Target, a HicB family antitoxin from a Glycomyces type II toxin-antitoxin system (possibly just one domain): MTYKVTAKAWEHGWELHIEGIGVTQSEGFEDAEAMVRDYLELDGLDSASPIDITFEFRGSDSLQAA

Starting nanobody (VHH): QVQLQESGGGLVQAGGSLRLSCAASGGTSRLRGMAWFRQAPGKAREFAAGILFRDDSTDYEDSVKGRFTISRDNAKNTMYLQMNSLKPEDTAVYYCAATLIMLKRPSRTEDRYQYWGKGTQVTVSS

Modelled complex:
Amino acid sequence: MTYKVTAKAWEHGWELHIEGIGVTQSEGFEDAEAMVRDYLELDGLDSASPIDITFEFRGSDSLQAA
Amino acid sequence: QVQLQESGGGLVQAGGSLRLSCAASGGTSRLRGMAWFRQAPGKAREFAAGILFRDDSTDYEDSVKGRFTISRDNAKNTMYLQMNSLKPEDTAVYYCAATLIMLKRPSRTEDRYQYWGKGTQVTVSS
Repeated sequence: MTYKVTAKAWEHGWELHIEGIGVTQSEGFEDAEAMVRDYLELDGLDSASPIDITFEFRGSDSLQAA
Repeated sequence: QVQLQESGGGLVQAGGSLRLSCAASGGTSRLRGMAWFRQAPGKAREFAAGILFRDDSTDYEDSVKGRFTISRDNAKNTMYLQMNSLKPEDTAVYYCAATLIMLKRPSRTEDRYQYWGKGTQVTVSS
């Protein structure tokens, strides 16, 4: 399964919008994939199949700089 | 749309206790946590207590820690705030809030919460 995640910067880190699924967040982007995998596992959306996660950033260069 | 309904507010003497309830309805399976915020007269609304649904982890604002206990009942989609040893400075409108965001810890930041109740008044007389 491939999950598309839109990453949006905010004041205290990154909002991680899992398309069609839900939202989590991380303090640094380096933790984003782990937080998304935690979401999928806790919601029971994991399967025996490998999970691929692709990130895109909101906006032209994916930054929500003020 | 998730709707939140607070109850249990009222007038109580200092040193007394109250138990607030917040019932959640409408699309609640996506909720990931809930919190109580409070607003004293003339002040900004501030975090009081929060709970995450993933592991029932909690957080408390320092002035209420040890006196307030947040809990929930999974079967009823209801969150509670047990308030003991109440002080006049606890007088405020108490708001229930809920988040769709899966967090690692309860958030003290209002913009992490997408749904809000109308509030319930708690008045602690001296």

The site takes in the target's strand residues E15, V23, T24 and Q25, helix residues M35, D38, Y39, L42 and D43, and loop residues W10, H12 and E27. The nanobody meets it mainly through CDR3, with R32 from CDR1 and R54 from CDR2 reaching the helical part. Numbering runs sequentially along each chain rather than following an antibody scheme.

All structures and binding effects here are inferred by computation, not observed. Each design makes one swap in the parent, meaning the best design so far, and is compared with it.

## Design 1: R112V

The binder's R112, in CDR3, lies against the target's W10 and E15, forms a salt bridge with E15 and hydrogen bonds to Q25. With valine in its place, the design comes out far behind in the prediction.

The model finds no reliable placement for this variant, so there are no new contacts to read. Valine is short and uncharged, and losing both polar links probably removes an anchor. The starting nanobody remains the parent.

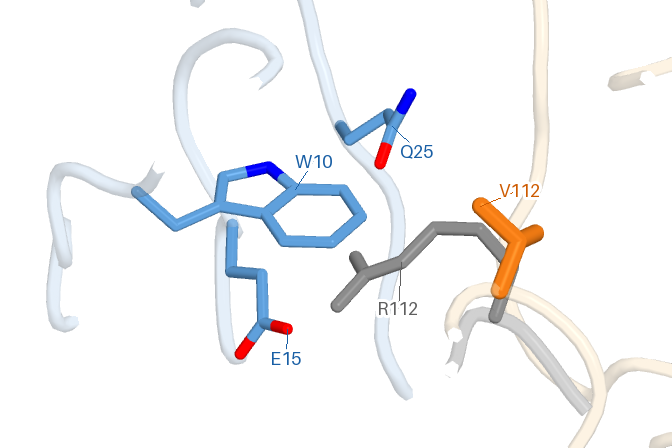
R112V beside the target's W10, E15 and Q25, with the old side chain in gray, the new one in orange and target residues in blue. Here and below, any dashes link polar atoms that lie close in one sampled model; the text counts only contacts that most of the models share.

## Design 2: L100Y

L100 in the binder's CDR3 only grazes the target's V23. Swapping it for tyrosine is expected to help.

Y100 now rests properly against V23, likely because the ring reaches nonpolar surface that leucine leaves mostly uncovered. The binder's R112 loses its packing against E15 but keeps the salt bridge. Y100 is carried forward.

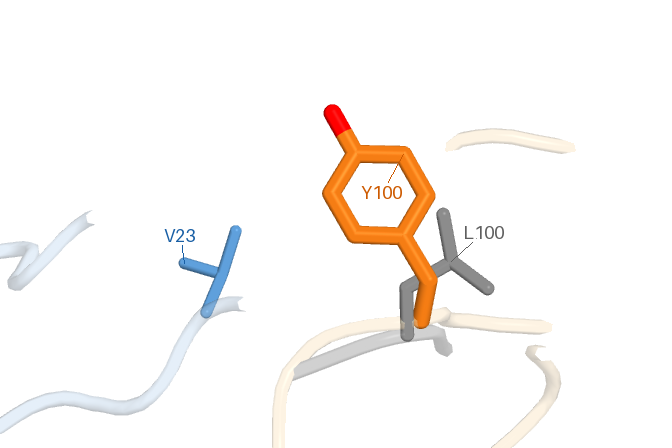
L100Y next to the target's V23.

## Design 3: I101T

Next door in CDR3, I101 lies along the target's strand, touching V23, T24 and Q25. Threonine here puts the design far behind the parent in the prediction.

No dependable pose emerges. Threonine keeps isoleucine's branched shape but is smaller and carries a hydroxyl, so the position may need a well-fitted nonpolar side chain. I101 stays.

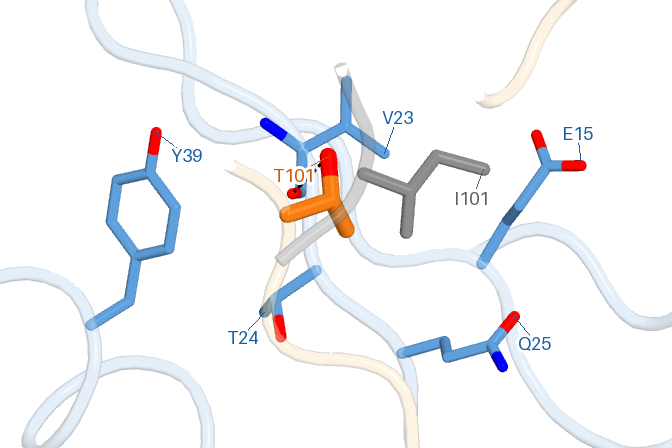
I101T among the target's E15, V23, T24, Q25 and Y39.

## Design 4: I101W

This time the same isoleucine, with its contacts to the target's V23, T24 and Q25, becomes tryptophan. The swap is expected to hurt badly.

Again the model cannot settle on a complex. With a smaller polar residue and a much larger aromatic both faring poorly, I read this as a snug spot where shape matters and hydrophobicity alone is not enough.

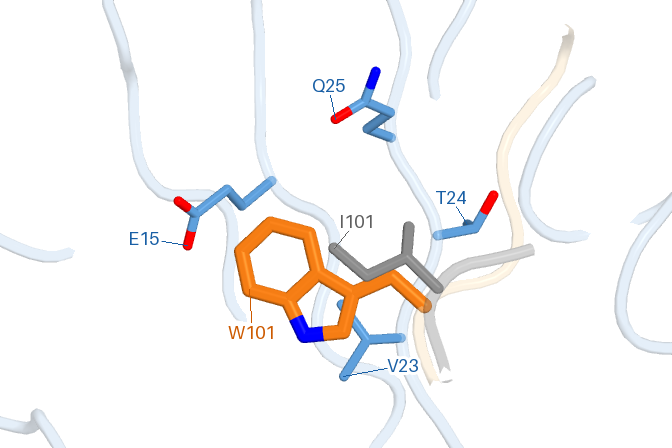
I101W with the target's E15, V23, T24 and Q25.

## Design 5: T109Y

The binder's T109, further along CDR3, just brushes the target's loop residues W10 and H12. A tyrosine here comes out ahead in the prediction.

Y109 makes real contact with both. Tryptophan and histidine offer flat ring surfaces, which another aromatic probably covers better than a short threonine can. The parent now carries Y100 and Y109.

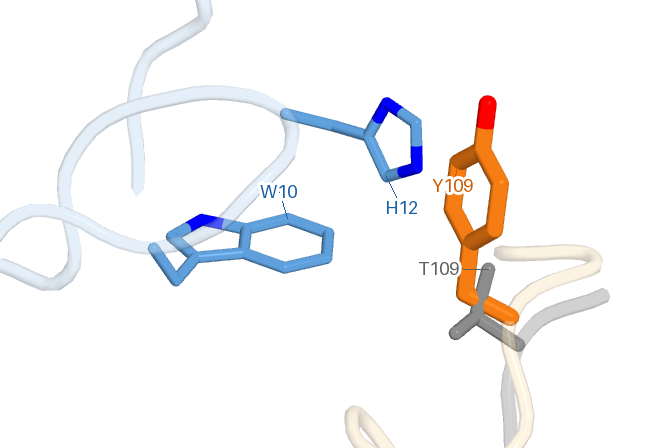
T109Y by the target's W10 and H12.

## Design 6: R112H

In this parent, the binder's R112 leans on the target's W10, pairs with E15 and hydrogen bonds to Q25. The prediction places the histidine version far behind.

It yields no trustworthy pose. Histidine can form hydrogen bonds, but it is shorter than arginine and mostly neutral at physiological pH, so it is unlikely to serve E15 and Q25 together.

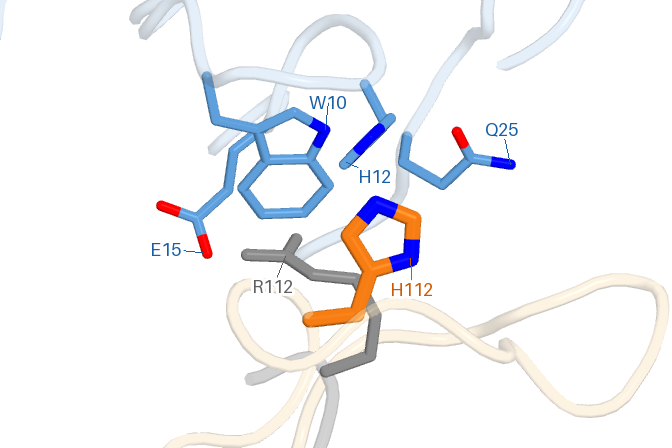
R112H with the target's W10, H12, E15 and Q25.

## Design 7: R112M

Methionine now replaces the arginine that links the target's W10, E15 and Q25. A large loss of binding is predicted.

M112 touches W10 and Q25, but the salt bridge and hydrogen bond are gone. Elsewhere, the binder's D111 ends up near the target's like-charged E11, and the binder's R54 loses a salt bridge with the target's D38. Methionine supplies length without charge, so all three replacements suggest that arginine's charged, hydrogen-bonding tip is what counts. R112 is kept.

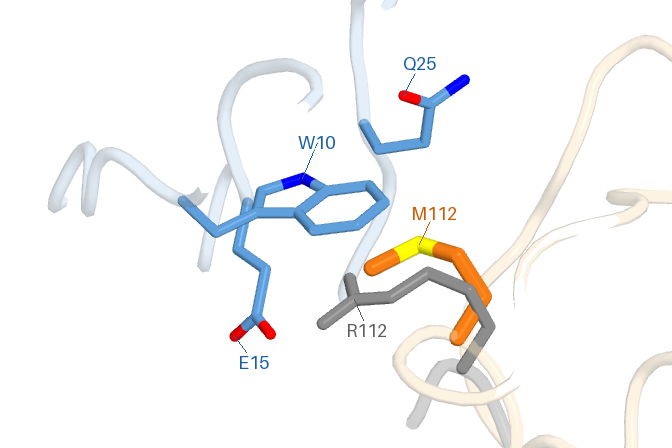
R112M near the target's W10, E15 and Q25.

## Design 8: L103Y

L103 in the binder's CDR3 sits against the target's Q25. Changing it to tyrosine is expected to hurt a great deal.

Y103 still touches Q25, and the binder's M102 picks up contact with the target's D38. However, R112 loses its hydrogen bond to Q25, and the binder's D111 comes away from W10. The larger ring may disturb how the rest of CDR3 sits around Q25, so the parent keeps its leucine.

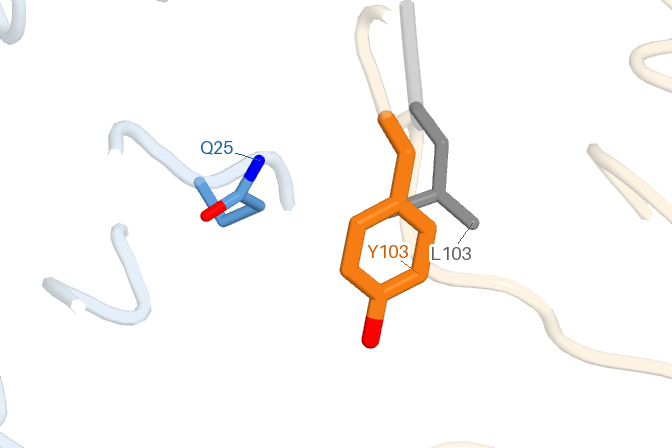
L103Y at the target's Q25.

## Design 9: Y109R

The binder's Y109, which covers the target's W10 and H12, is swapped for arginine. This design lands far behind in the prediction.

R109 touches both rings and even adds a hydrogen bond to H12, so the contacts do not explain the drop. One possibility is that a flexible, charged chain is a poorer partner for this patch than a rigid ring.

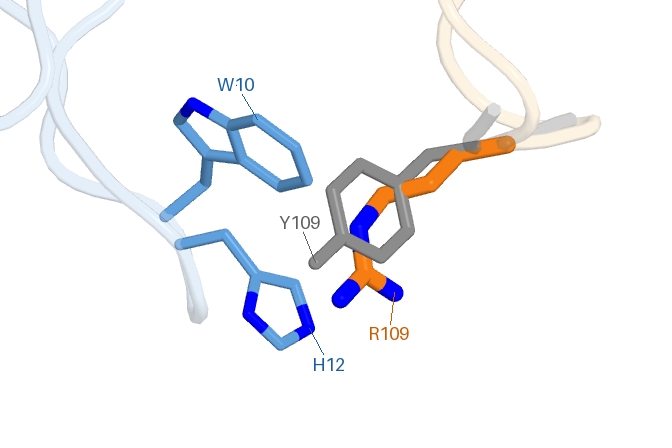
R109 from the Y109R swap, with the target's W10 and H12.

## Design 10: Y109G

Glycine at the same position removes the side chain that meets the target's W10 and H12. The variant comes out behind in the prediction.

G109 has no persistent contact with the target, which fits the idea that the tyrosine ring contributes useful packing. Y109 stays in the parent.

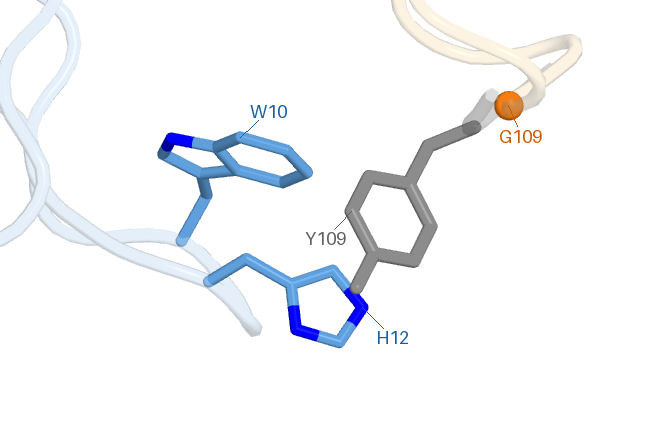
Y109G beside the target's W10 and H12.

## Design 11: M102W

The binder's M102, in CDR3, bridges the strand and helix parts of the site. Its backbone hydrogen bonds to the target's V23 backbone and to T24, and the residue nestles against T24, Y39 and L42. Tryptophan is expected to help here.

W102 keeps those hydrogen bonds and contacts, and extends to M35, D38 and D43. The broad indole probably fills the space between strand and helix more completely. That appears to outweigh two losses, the hydrogen bond from the binder's R32 to Y39 and the contact between its R54 and L42. W102 joins Y100 and Y109 in the parent.

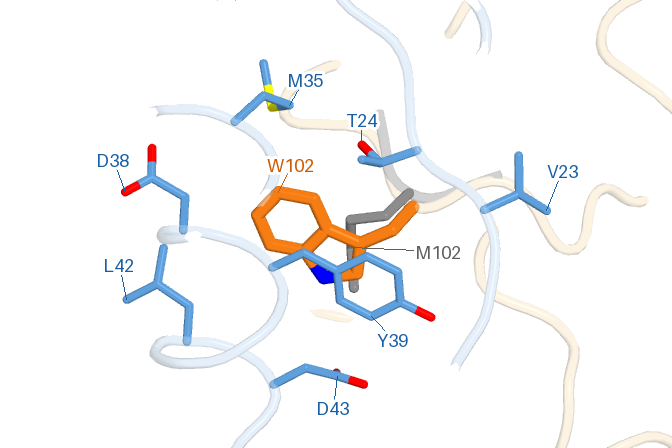
M102W among the target's V23, T24, M35, D38, Y39, L42 and D43.

## Design 12: D111Y

D111 in the binder's CDR3 rests against the target's W10. With tyrosine there, the design falls far behind in the prediction.

The model offers no convincing pose, so the cause is uncertain. The ring may crowd W10, which the binder's Y109 and R112 already touch, or the aspartate may help shape the loop. D111 is retained.

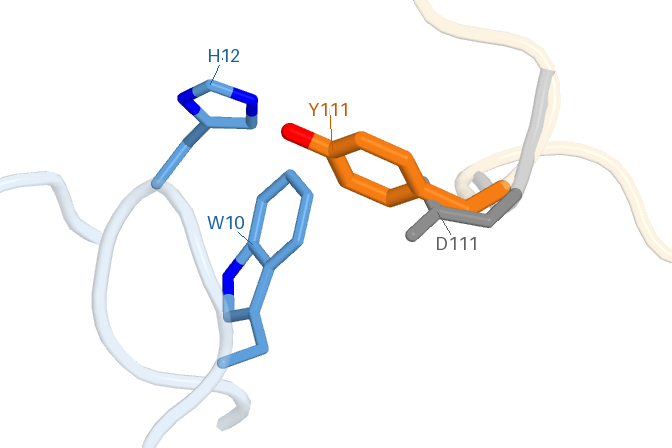
D111Y, with the variant laid onto the parent's pose, by the target's W10 and H12.

## Design 13: W102F

The binder's W102 holds the target's V23 and T24 through its backbone and touches T24, M35, D38, Y39, L42 and D43. Trimming it to phenylalanine is expected to hurt.

F102 keeps all of this except the contact with D43, and the binder's R32 regains its hydrogen bond to Y39. Since tryptophan is predicted to beat both methionine and phenylalanine, its larger surface looks more valuable than that bond. W102 stays.

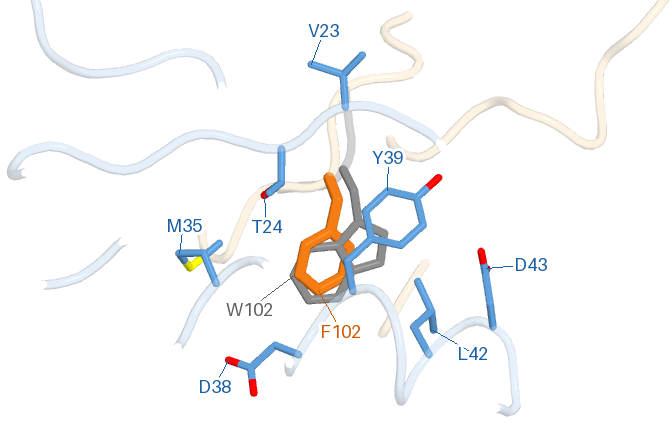
W102F with the target's V23, T24, M35, D38, Y39, L42 and D43.

## Design 14: Y109S

Serine takes the place of the binder's Y109 against the target's W10 and H12. The prediction leaves this design well behind, by a large margin.

S109 makes no lasting target contact, and W102 loses touch with D43. A hydroxyl without the ring seems to be no substitute for tyrosine, although the contacts do not clearly show why serine costs so much.

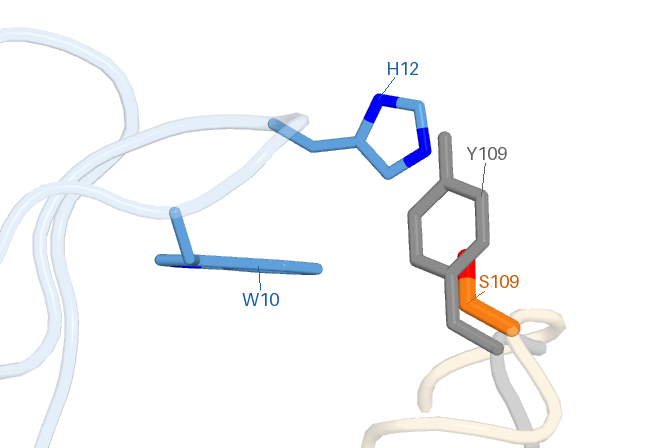
Y109S near the target's W10 and H12.

## Design 15: R32K

Over in CDR1, the binder's R32 forms a salt bridge with the target's D43. The lysine version comes out about level in the prediction.

K32 makes the same salt bridge, which suggests that either long, positive side chain can do this job. With no clear gain, the parent keeps R32.

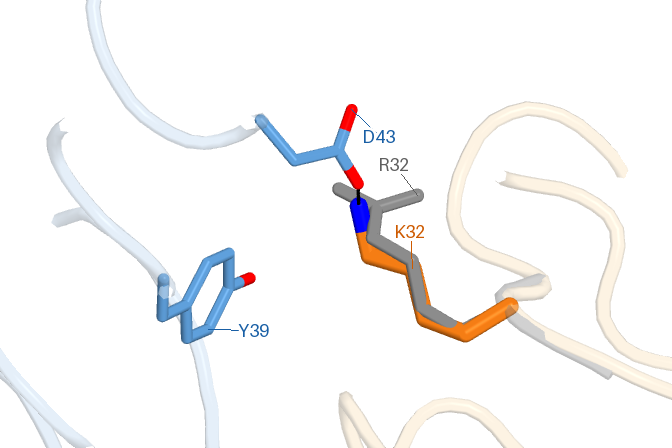
R32K with the target's Y39 and D43.

## Design 16: L103F

The binder's L103, in contact with the target's Q25, becomes phenylalanine. This is expected to hurt severely.

F103 still meets Q25, and the binder's R32 and R54 recover their contacts with Y39 and L42, respectively. But W102 loses D43, and R112 loses its hydrogen bond to Q25. Both aromatics at 103 cost that same bond, which points to the ring's bulk rather than tyrosine's hydroxyl as the likely problem. L103 stays.

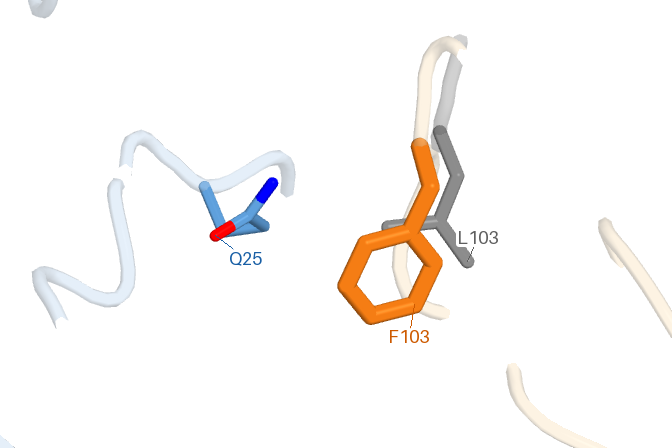
L103F against the target's Q25.

## Design 17: Y109R

Arginine again replaces the tyrosine on the target's W10 and H12, now in a parent carrying W102. It comes out far behind in the prediction.

As before, R109 touches both residues and hydrogen bonds to H12, and this time the binder's pose shifts. The local contacts still do not account for the loss, but seeing it in two parents strengthens the case for tyrosine.

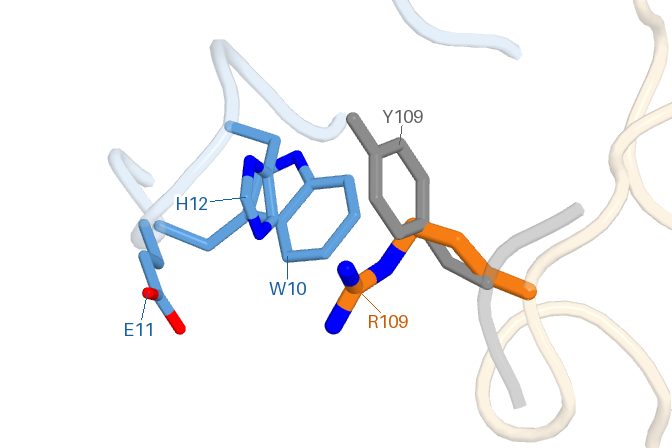
Y109R with the target's W10, E11 and H12.

## The best design and what the target wants

The best design is design 11, which carries L100Y, M102W and T109Y. It comes out far ahead of the starting nanobody in the prediction, with a confidently modelled interface.

Its sequence: QVQLQESGGGLVQAGGSLRLSCAASGGTSRLRGMAWFRQAPGKAREFAAGILFRDDSTDYEDSVKGRFTISRDNAKNTMYLQMNSLKPEDTAVYYCAATYIWLKRPSRYEDRYQYWGKGTQVTVSS

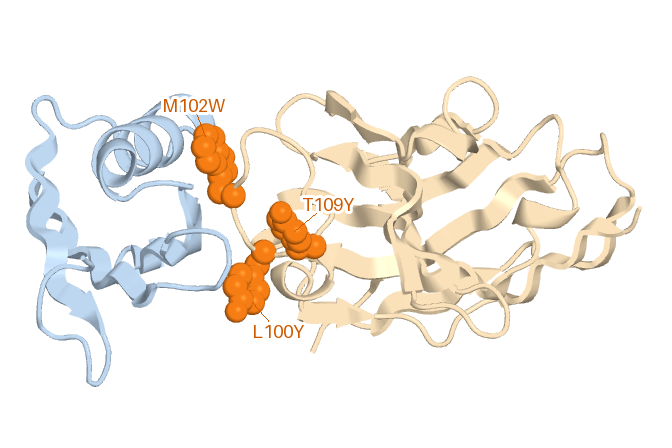
The whole final complex, with the target in pale blue, the binder in pale orange and side chains that differ from the start as orange spheres.

The predictions favor an interface carried by CDR3, with large aromatics at three binder positions. Y100 covers the target's V23, and Y109 covers W10 and H12. W102 spreads across the helix from M35 to D43 while its backbone holds V23 and T24.

They also favor positive charges facing the target's acidic residues. Arginine is preferred at 112, where it pairs with E15, hydrogen bonds to Q25 and touches W10. Arginine or lysine serves at 32, opposite D43. The binder's K104 also pairs with D38 and touches M35 in the final model, though no swap tests it.

Elsewhere the predictions favor the original fit: isoleucine at 101 along the target's strand, leucine at 103 against Q25 and aspartate at 111 beside W10. The swaps to avoid are aromatics at those three positions, threonine at 101, uncharged replacements at 112, and glycine, serine or arginine at 109.